Client: My target is a DUF2845 domain-containing protein from an unclassified Acinetobacter, possibly just one domain of it: MKYLIFGVILAFCTTAYAANDSRSVRSPDGVIVILGDSRQKVLDAFRRDRPISVNNYFLDDGRVYGRATDYVYQVDNSNYTITVLRERVYRISWERR

My starting design is a 90-residue minibinder: SNNEIPFKFTYPIKPPPGKEPTKEDVAKAIKELAKSDAFSQGNLTDDETKDLKKQFLEEGKKQGYSKDSILKSKSGKYYLQVRIKFKYKQ

A model of the two together, with the target as the first chain:
Amino acid sequence: MKYLIFGVILAFCTTAYAANDSRSVRSPDGVIVILGDSRQKVLDAFRRDRPISVNNYFLDDGRVYGRATDYVYQVDNSNYTITVLRERVYRISWERR
Amino acid sequence: SNNEIPFKFTYPIKPPPGKEPTKEDVAKAIKELAKSDAFSQGNLTDDETKDLKKQFLEEGKKQGYSKDSILKSKSGKYYLQVRIKFKYKQ
């Protein structure tokens, strides 16, 4: 059996491992998504964009709990990860390709 | 073929304390996740969403039975992880 370091996703809480935090992202269609935006806003902003991946999970770090989704999109030369927690954008991070 | 998007679904499995997950525990986790809104995400049509959910149910049984999809954290919690390569419809 393989151990998932699921609780170590505490990188949300204190440390961005190899990724850069951002408060916003501009979609290729020119729509700005910010922290606190709805899931629907993310989907609409990226309506014409195929995500690189979609990861659905439960976030549980002792302080924050809920269903989360990581949407990964390529925007320019970067991969943006938009984390939606309980239907609101919880974190936006990016990593240069 | 090459127009596949990887979806990953991770969900807690709750076996009795001190016990490893059984097939029944995995089946419950699959059902609980299938009732969630996890499948109405992304830029999918209603038909594609139904297809993704159908694929999840099929793959969840296959992967869950093999235990390749069962993960254990350092704290001893168990999680189901199902991976699907989903093909967009034209």
């Amino acid at each position: 059996m393989k151990y998932l370091i699921f609780g170590v996703i505490l990188a949300f809480c204190t440390t961005a491992y190899a990724a850069n935090d951002s408060r916003s992202v501009r979609s290729p269609d020119g729509v700005i998504v910010i922290l606190g935006d709805s899931r629907q806003k993310v989907l609409d902003a990226f309506r014409r964009d195929r995500p690189i991946s979609v990861n659905n999970y439960f976030l549980d770090d002792g302080r924050v709990y809920g269903r989360a989704t990581d949407y990964v999109y390529q925007v320019d030369n970067s991969n943006y990860t938009i984390t939606v927690l309980r239907e609101r954008v919880y974190r936006i991070s990016w990593e240069r390709r | 073929s090459n127009n596949e998007i990887p979806f990953k679904f991770t969900y807690p499995i709750k076996p009795p304390p001190g016990k490893e997950p059984t097939k029944e525990d995995v089946a419950k986790a699959i059902k609980e996740l299938a009732k969630s809104d996890a499948f109405s995400q992304g830029n999918l049509t209603d038909d594609e969403t139904k297809d993704l959910k159908k694929q999840f149910l099929e793959e969840g049984k296959k992967q869950g039975y093999s235990k390749d999809s069962i993960l254990k954290s350092k704290s001893g919690k168990y999680y189901l992880q199902v991976r699907i390569k989903f093909k967009y419809k034209q």

Where does it sit?

Consultant: Its first strand pairs with the target's strand through backbone hydrogen bonds at target Val54 and Asn56, while its loops reach the surrounding surface. All structures and binding outcomes here are computed, not measured.

Client: The first step changes binder Ala38 to Val. Would that bind better or worse than the start?

Consultant: Better, by prediction, so it becomes the incumbent, the design that later replacements build on. This loop residue trades contact with target Asn56 for target Arg67, whose long side chain may suit a larger nonpolar neighbor. Binder Glu48 also gains a salt bridge to target Arg50.

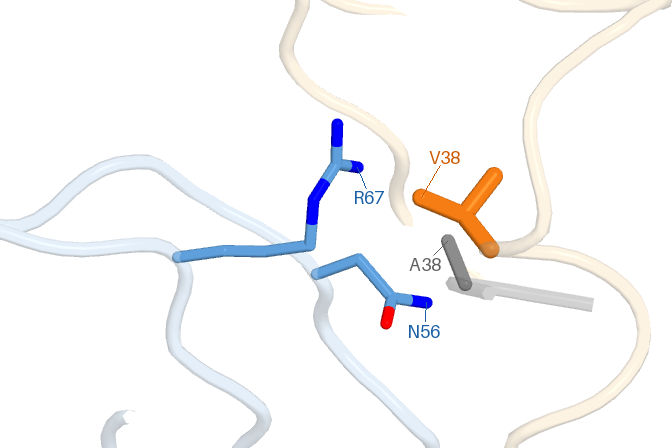
Binder Ala38 to Val near target Asn56 and Arg67, with the old side chain gray, the new one orange and target residues blue. In every panel, a dashed line is a polar contact in that particular model; the description keeps to bonds found in a majority of the models.

Client: Is binding preserved, improved or reduced after binder Val38 to Ala with Gly42 to Lys?

Consultant: Predicted to be greatly reduced, so the incumbent stays. No reliable pose emerges. Binder Gly42 only grazed target Leu43 and Tyr71, and a long, charged lysine may not fit there, although this loop also loses its helpful valine.

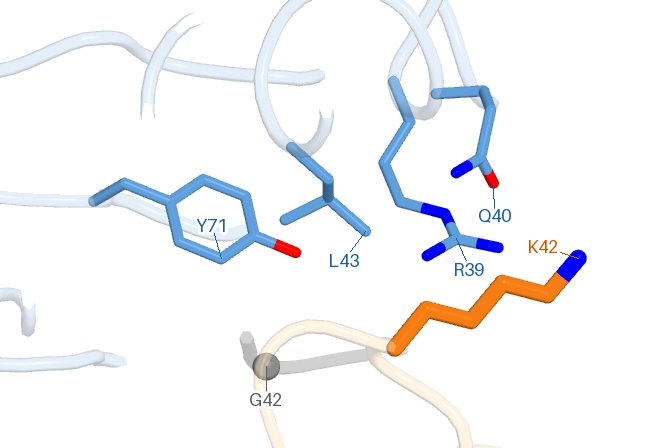
Binder Gly42 to Lys, overlaid on the earlier pose, near target Arg39, Gln40, Leu43 and Tyr71.

Client: Does binder Tyr88 to His make a better design?

Consultant: No, it is predicted worse and is dropped. The loop tyrosine rests against target Arg50, which histidine hardly reaches. The larger ring probably offers arginine more surface.

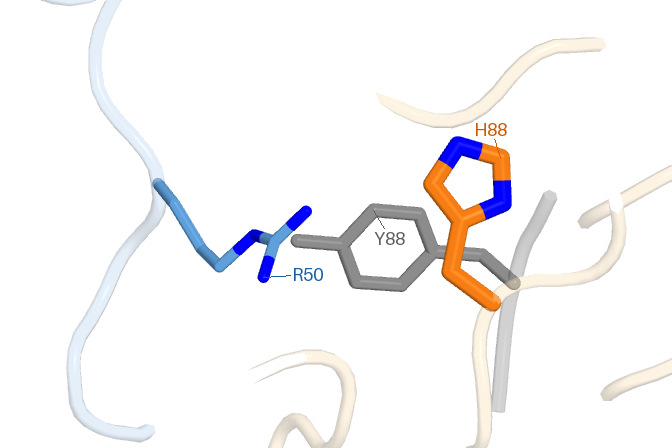
Binder Tyr88 to His beside target Arg50.

Client: Would binder Ile5 to Phe with Phe7 to Ala bind less well than the incumbent?

Consultant: Yes, far less well in the prediction, so neither stays. In the first strand, isoleucine lay against target Arg50 and Pro51, and phenylalanine against target Val54. The variant has no dependable placement; crowding at one position or lost packing at the other could be responsible.

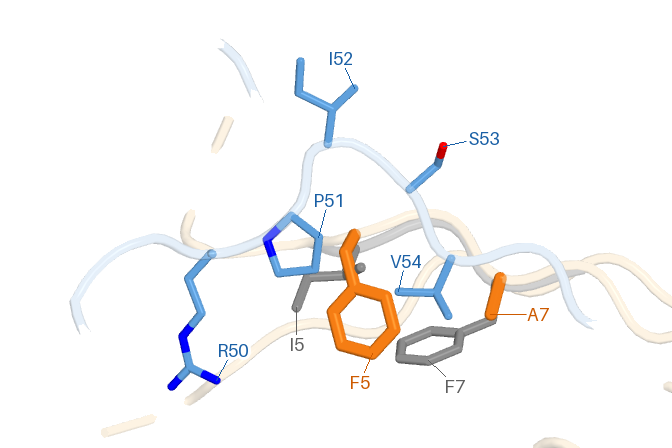
Binder Ile5 to Phe and Phe7 to Ala, overlaid on the earlier pose, along target Arg50 through Val54.

Client: What is the expected effect of binder Asn43 to Asp with Tyr79 to Ile?

Consultant: Sharply diminished binding is expected, and both are discarded. The loop asparagine hydrogen-bonded to the backbone of target Phe46; aspartate, lacking that amide donor, merely brushes target Leu43. In the third strand, isoleucine loses tyrosine's faint contact with target Asp60. The pose also shifts, and the blame cannot be divided.

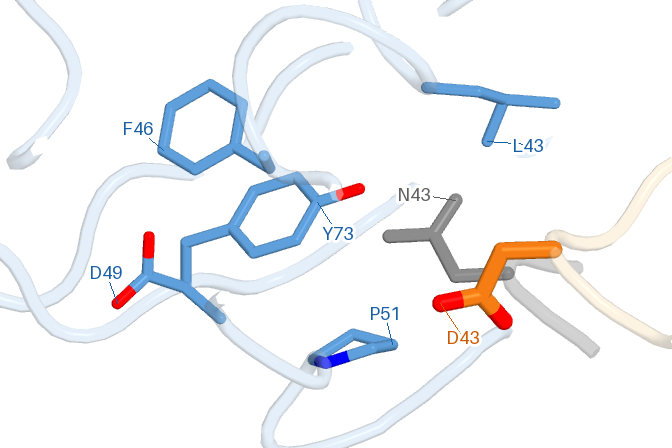
Binder Asn43 to Asp near target Leu43, Phe46 and Asp49.

Client: How does binding fare after binder Phe7 to Gly with Gln41 to Met?

Consultant: Modelled binding is reduced, so the incumbent holds. Glycine gives up most of the contact with target Val54 and may loosen the strand. In the loop, methionine settles against target Val54 and Asn56, but glutamine's hydrogen bond to target Thr69 is gone.

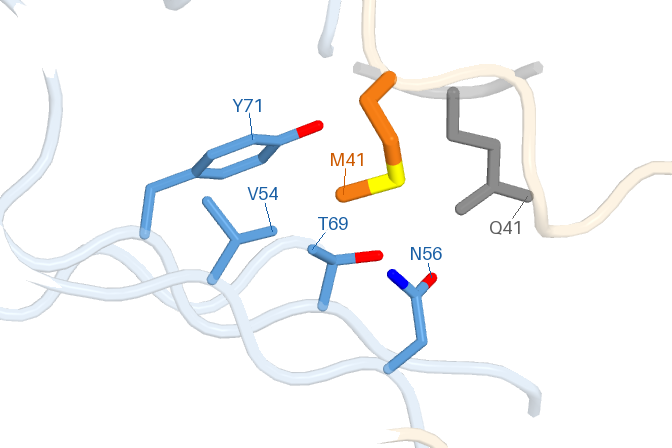
Binder Gln41 to Met near target Val54, Asn56 and Thr69, with the old binder overlaid on the new pose.

Client: Is binder Gln41 to Met alone better than the incumbent?

Consultant: No, it is predicted worse and is not kept. Methionine now leans on target Arg39, again without the bond to target Thr69. This suggests that the polar surroundings favor glutamine's amide.

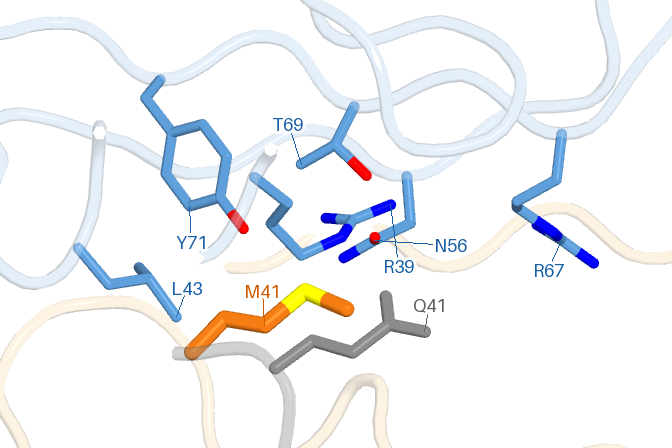
Binder Gln41 to Met among target Arg39, Thr69 and Tyr71.

Client: Would binder Phe9 to Gly with Asn43 to Gln weaken binding?

Consultant: Yes, the predicted loss is large, and neither carries forward. Glycine removes the first-strand ring that lay on target Asn56. The longer glutamine leaves the backbone of target Phe46, meeting target Leu43 and hydrogen-bonding to target Tyr73. The binder shifts, and its new contacts apparently cannot compensate.

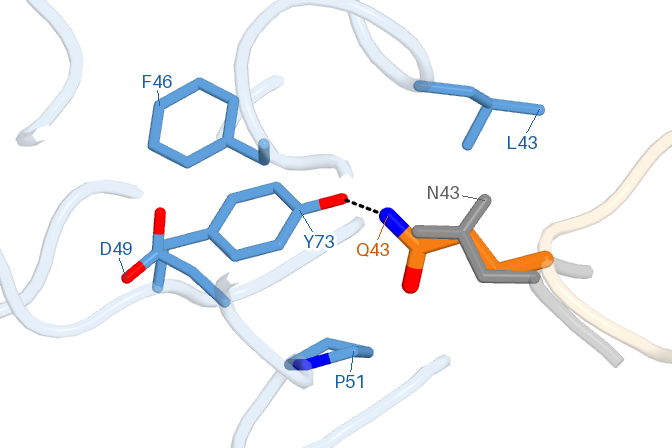
Binder Asn43 to Gln near target Leu43, Phe46 and Tyr73, with the old binder overlaid on the new pose.

Client: What should I expect from binder Pro6 to Glu with Glu48 to Arg?

Consultant: Essentially no effect on predicted binding, so the incumbent remains. Unlike proline, glutamate has a backbone NH, and it adds strand pairing with target Ile52. Arginine, in the second helix, forfeits the salt bridge to target Arg50. Gain and loss may cancel, though the pose moves too.

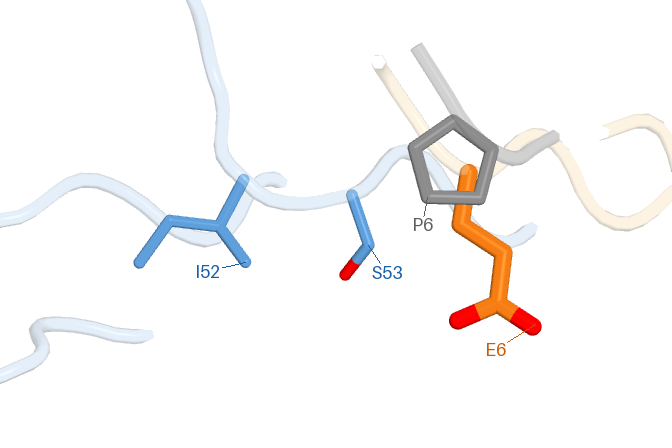
Binder Pro6 to Glu beside target Ile52 and Ser53.

Client: Would binder Tyr11 to Trp bind better or worse?

Consultant: Better, as modelled, making it the incumbent. Both rings only skim target Phe58 from the first strand, and tryptophan also grazes target Arg67. Such light contacts do not really explain the gain.

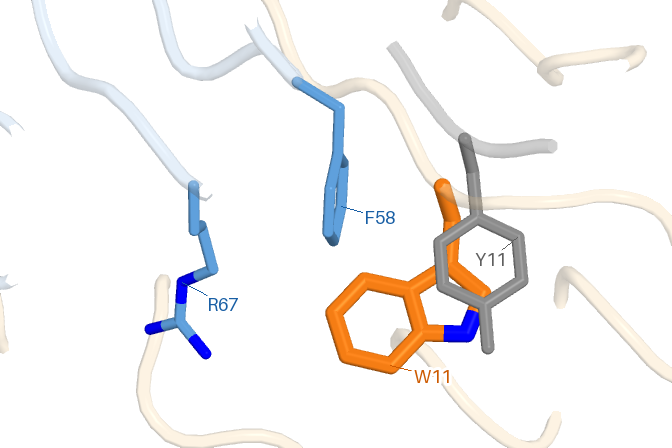
Binder Tyr11 to Trp near target Phe58 and Arg67.

Client: The next step changes binder Lys77 to Arg and Val82 to Ile. Is binding preserved, improved or reduced?

Consultant: Predicted to improve, and both third-strand replacements are kept. Lysine scarcely reached target Tyr65; arginine lies against it and forms a salt bridge with target Asp60. Binder Trp11 also settles onto target Phe58. Binder position 82 has no lasting target contact either way, so arginine is the likelier contributor, though this step does not isolate it.

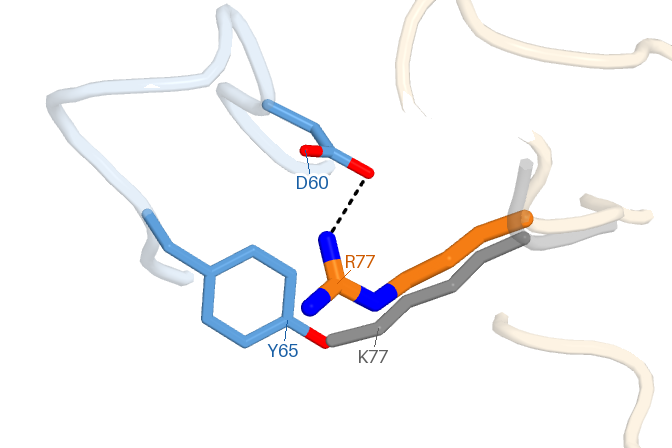
Binder Lys77 to Arg beside target Asp60 and Tyr65.

Client: Is binder Ile5 to Met with Glu48 to Lys the better design?

Consultant: No, it is predicted far worse and is set aside. Methionine keeps contact with target Pro51 but loses target Arg50, and lysine breaks the salt bridge to that same arginine. An earlier variant lost the bridge without net harm, so charge reversal may not be the whole explanation.

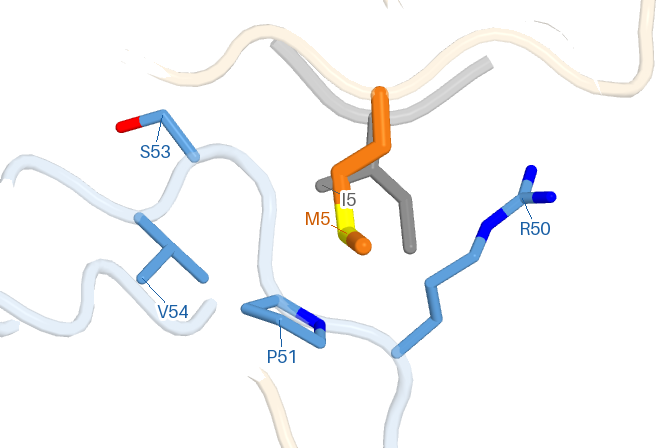
Binder Ile5 to Met near target Arg50 and Pro51.

Client: Would binder Gln41 to Tyr bind less well?

Consultant: Yes, by prediction, so glutamine stays. In this incumbent it hydrogen-bonds to target Arg39 and Glu87. Tyrosine bonds to target Arg67 and Glu87 and retains the other contacts, so the cause is unclear; its rigid bulk may fit less comfortably.

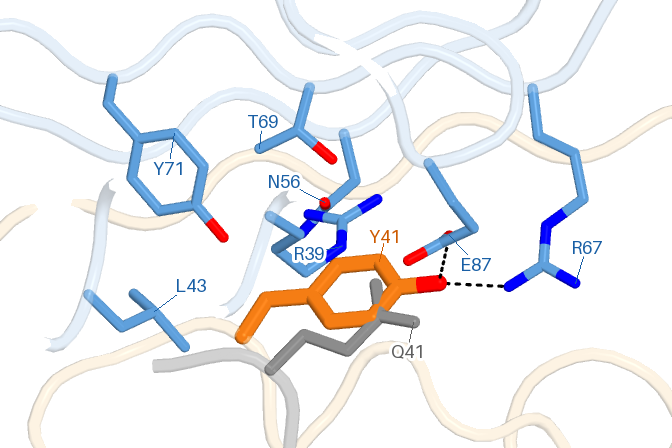
Binder Gln41 to Tyr among target Arg39, Arg67, Tyr71 and Glu87.

Client: Briefly, what is the expected effect of binder Lys8 to Phe?

Consultant: It is expected to diminish binding, and lysine is retained. Strand pairing with target Val54 and Asn56 survives, as does contact with target Asn55. That polar neighbor may prefer lysine, and binder Glu48 also loses its bridge to target Arg50.

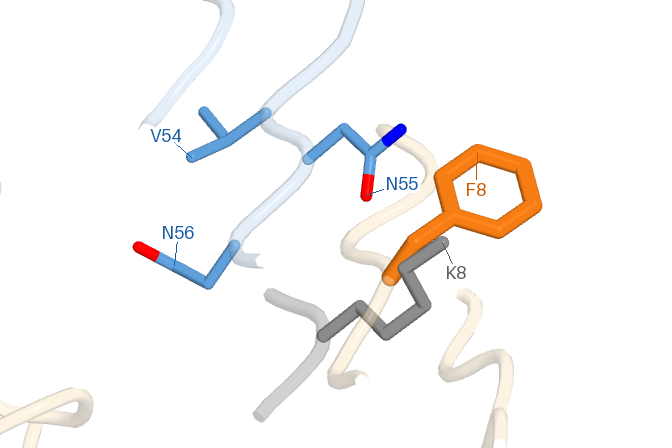
Binder Lys8 to Phe along target Val54, Asn55 and Asn56.

Client: Is binder Arg77 to Ile better or worse than the incumbent?

Consultant: Predicted worse, so arginine stays. Short, uncharged isoleucine loses both target Asp60 and Tyr65. Binder Ser73, Ser75 and Tyr79 also lose hydrogen bonds to that aspartate, suggesting that arginine steadies a polar network.

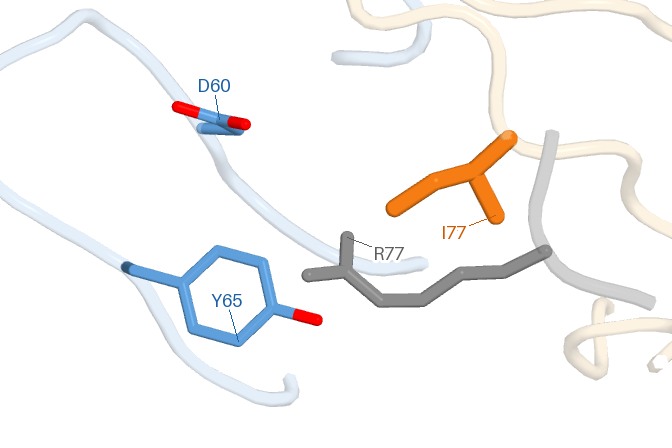
Binder Arg77 to Ile near target Asp60 and Tyr65.

Client: What happens to binding after binder Pro6 to Asp with Gly42 to Asn?

Consultant: Computed binding improves, and both join the incumbent. Aspartate adds backbone pairing with target Ile52, as glutamate did, plausibly because proline is gone. The loop asparagine lightly touches target Val54 and Tyr71, where glycine grazed target Leu43. Neither replacement can take sole credit.

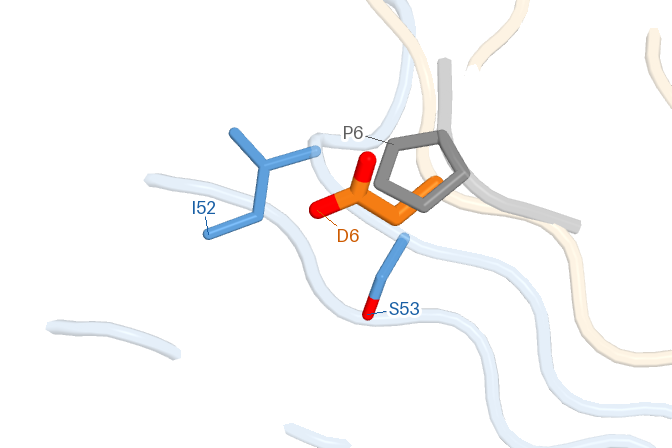
Binder Pro6 to Asp beside target Ile52 and Ser53.

Client: Is binder Phe7 to Val with Arg77 to Leu predicted to bind better?

Consultant: No, it is predicted much worse, and the incumbent stands. Valine makes only glancing contact with target Val54 and Asn56, while leucine cannot form the salt bridge to target Asp60. Both losses probably matter.

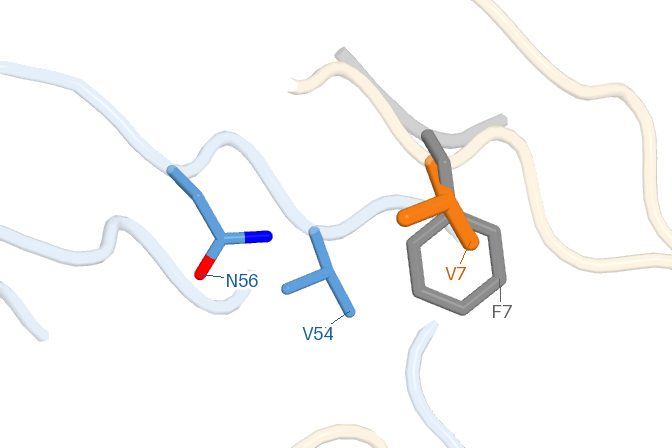
Binder Phe7 to Val near target Val54 and Asn56.

Client: Which design is best overall?

Consultant: The one carrying binder Pro6 to Asp, Tyr11 to Trp, Ala38 to Val, Gly42 to Asn, Lys77 to Arg and Val82 to Ile. It is predicted to bind far better than the start, with a confidently modelled interface: SNNEIDFKFTWPIKPPPGKEPTKEDVAKAIKELAKSDVFSQNNLTDDETKDLKKQFLEEGKKQGYSKDSILKSKSGRYYLQIRIKFKYKQ

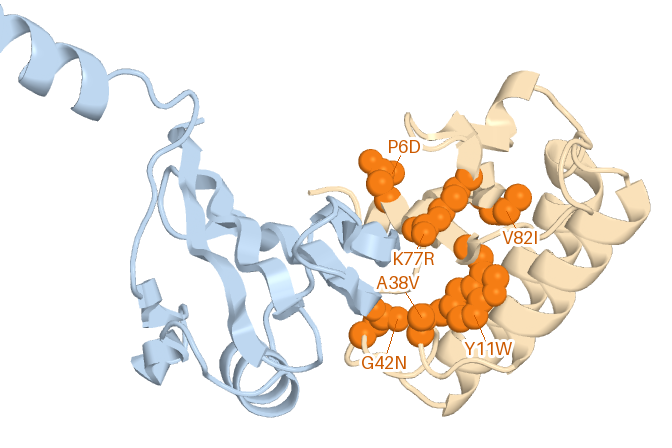
The final complex, with the target pale blue, the binder pale orange and side chains that differ from the start as orange spheres.

Client: So what does this target want from a binder?

Consultant: The predictions favor a binder strand paired with target Ile52, Val54 and Asn56, with a free backbone NH at binder position 6. Along it they favor branched Ile5, polar Lys8 and large aromatics at 7, 9 and 11, although the evidence for binder positions 5, 6, 7 and 9 comes from paired replacements.

Around that strand, they favor binder Arg77 against target Asp60, a compact nonpolar binder Val38, and hydrogen-bonding amides at binder Gln41 and, less certainly, Asn43. Target Arg50 is met by binder Tyr88 and Glu48, though that salt bridge may be dispensable.

On the binder, the predictions argue against shrinking the strand's aromatics or Tyr88, putting methionine or tyrosine at 41, making 8 or 77 nonpolar and, probably, placing lysine at 42.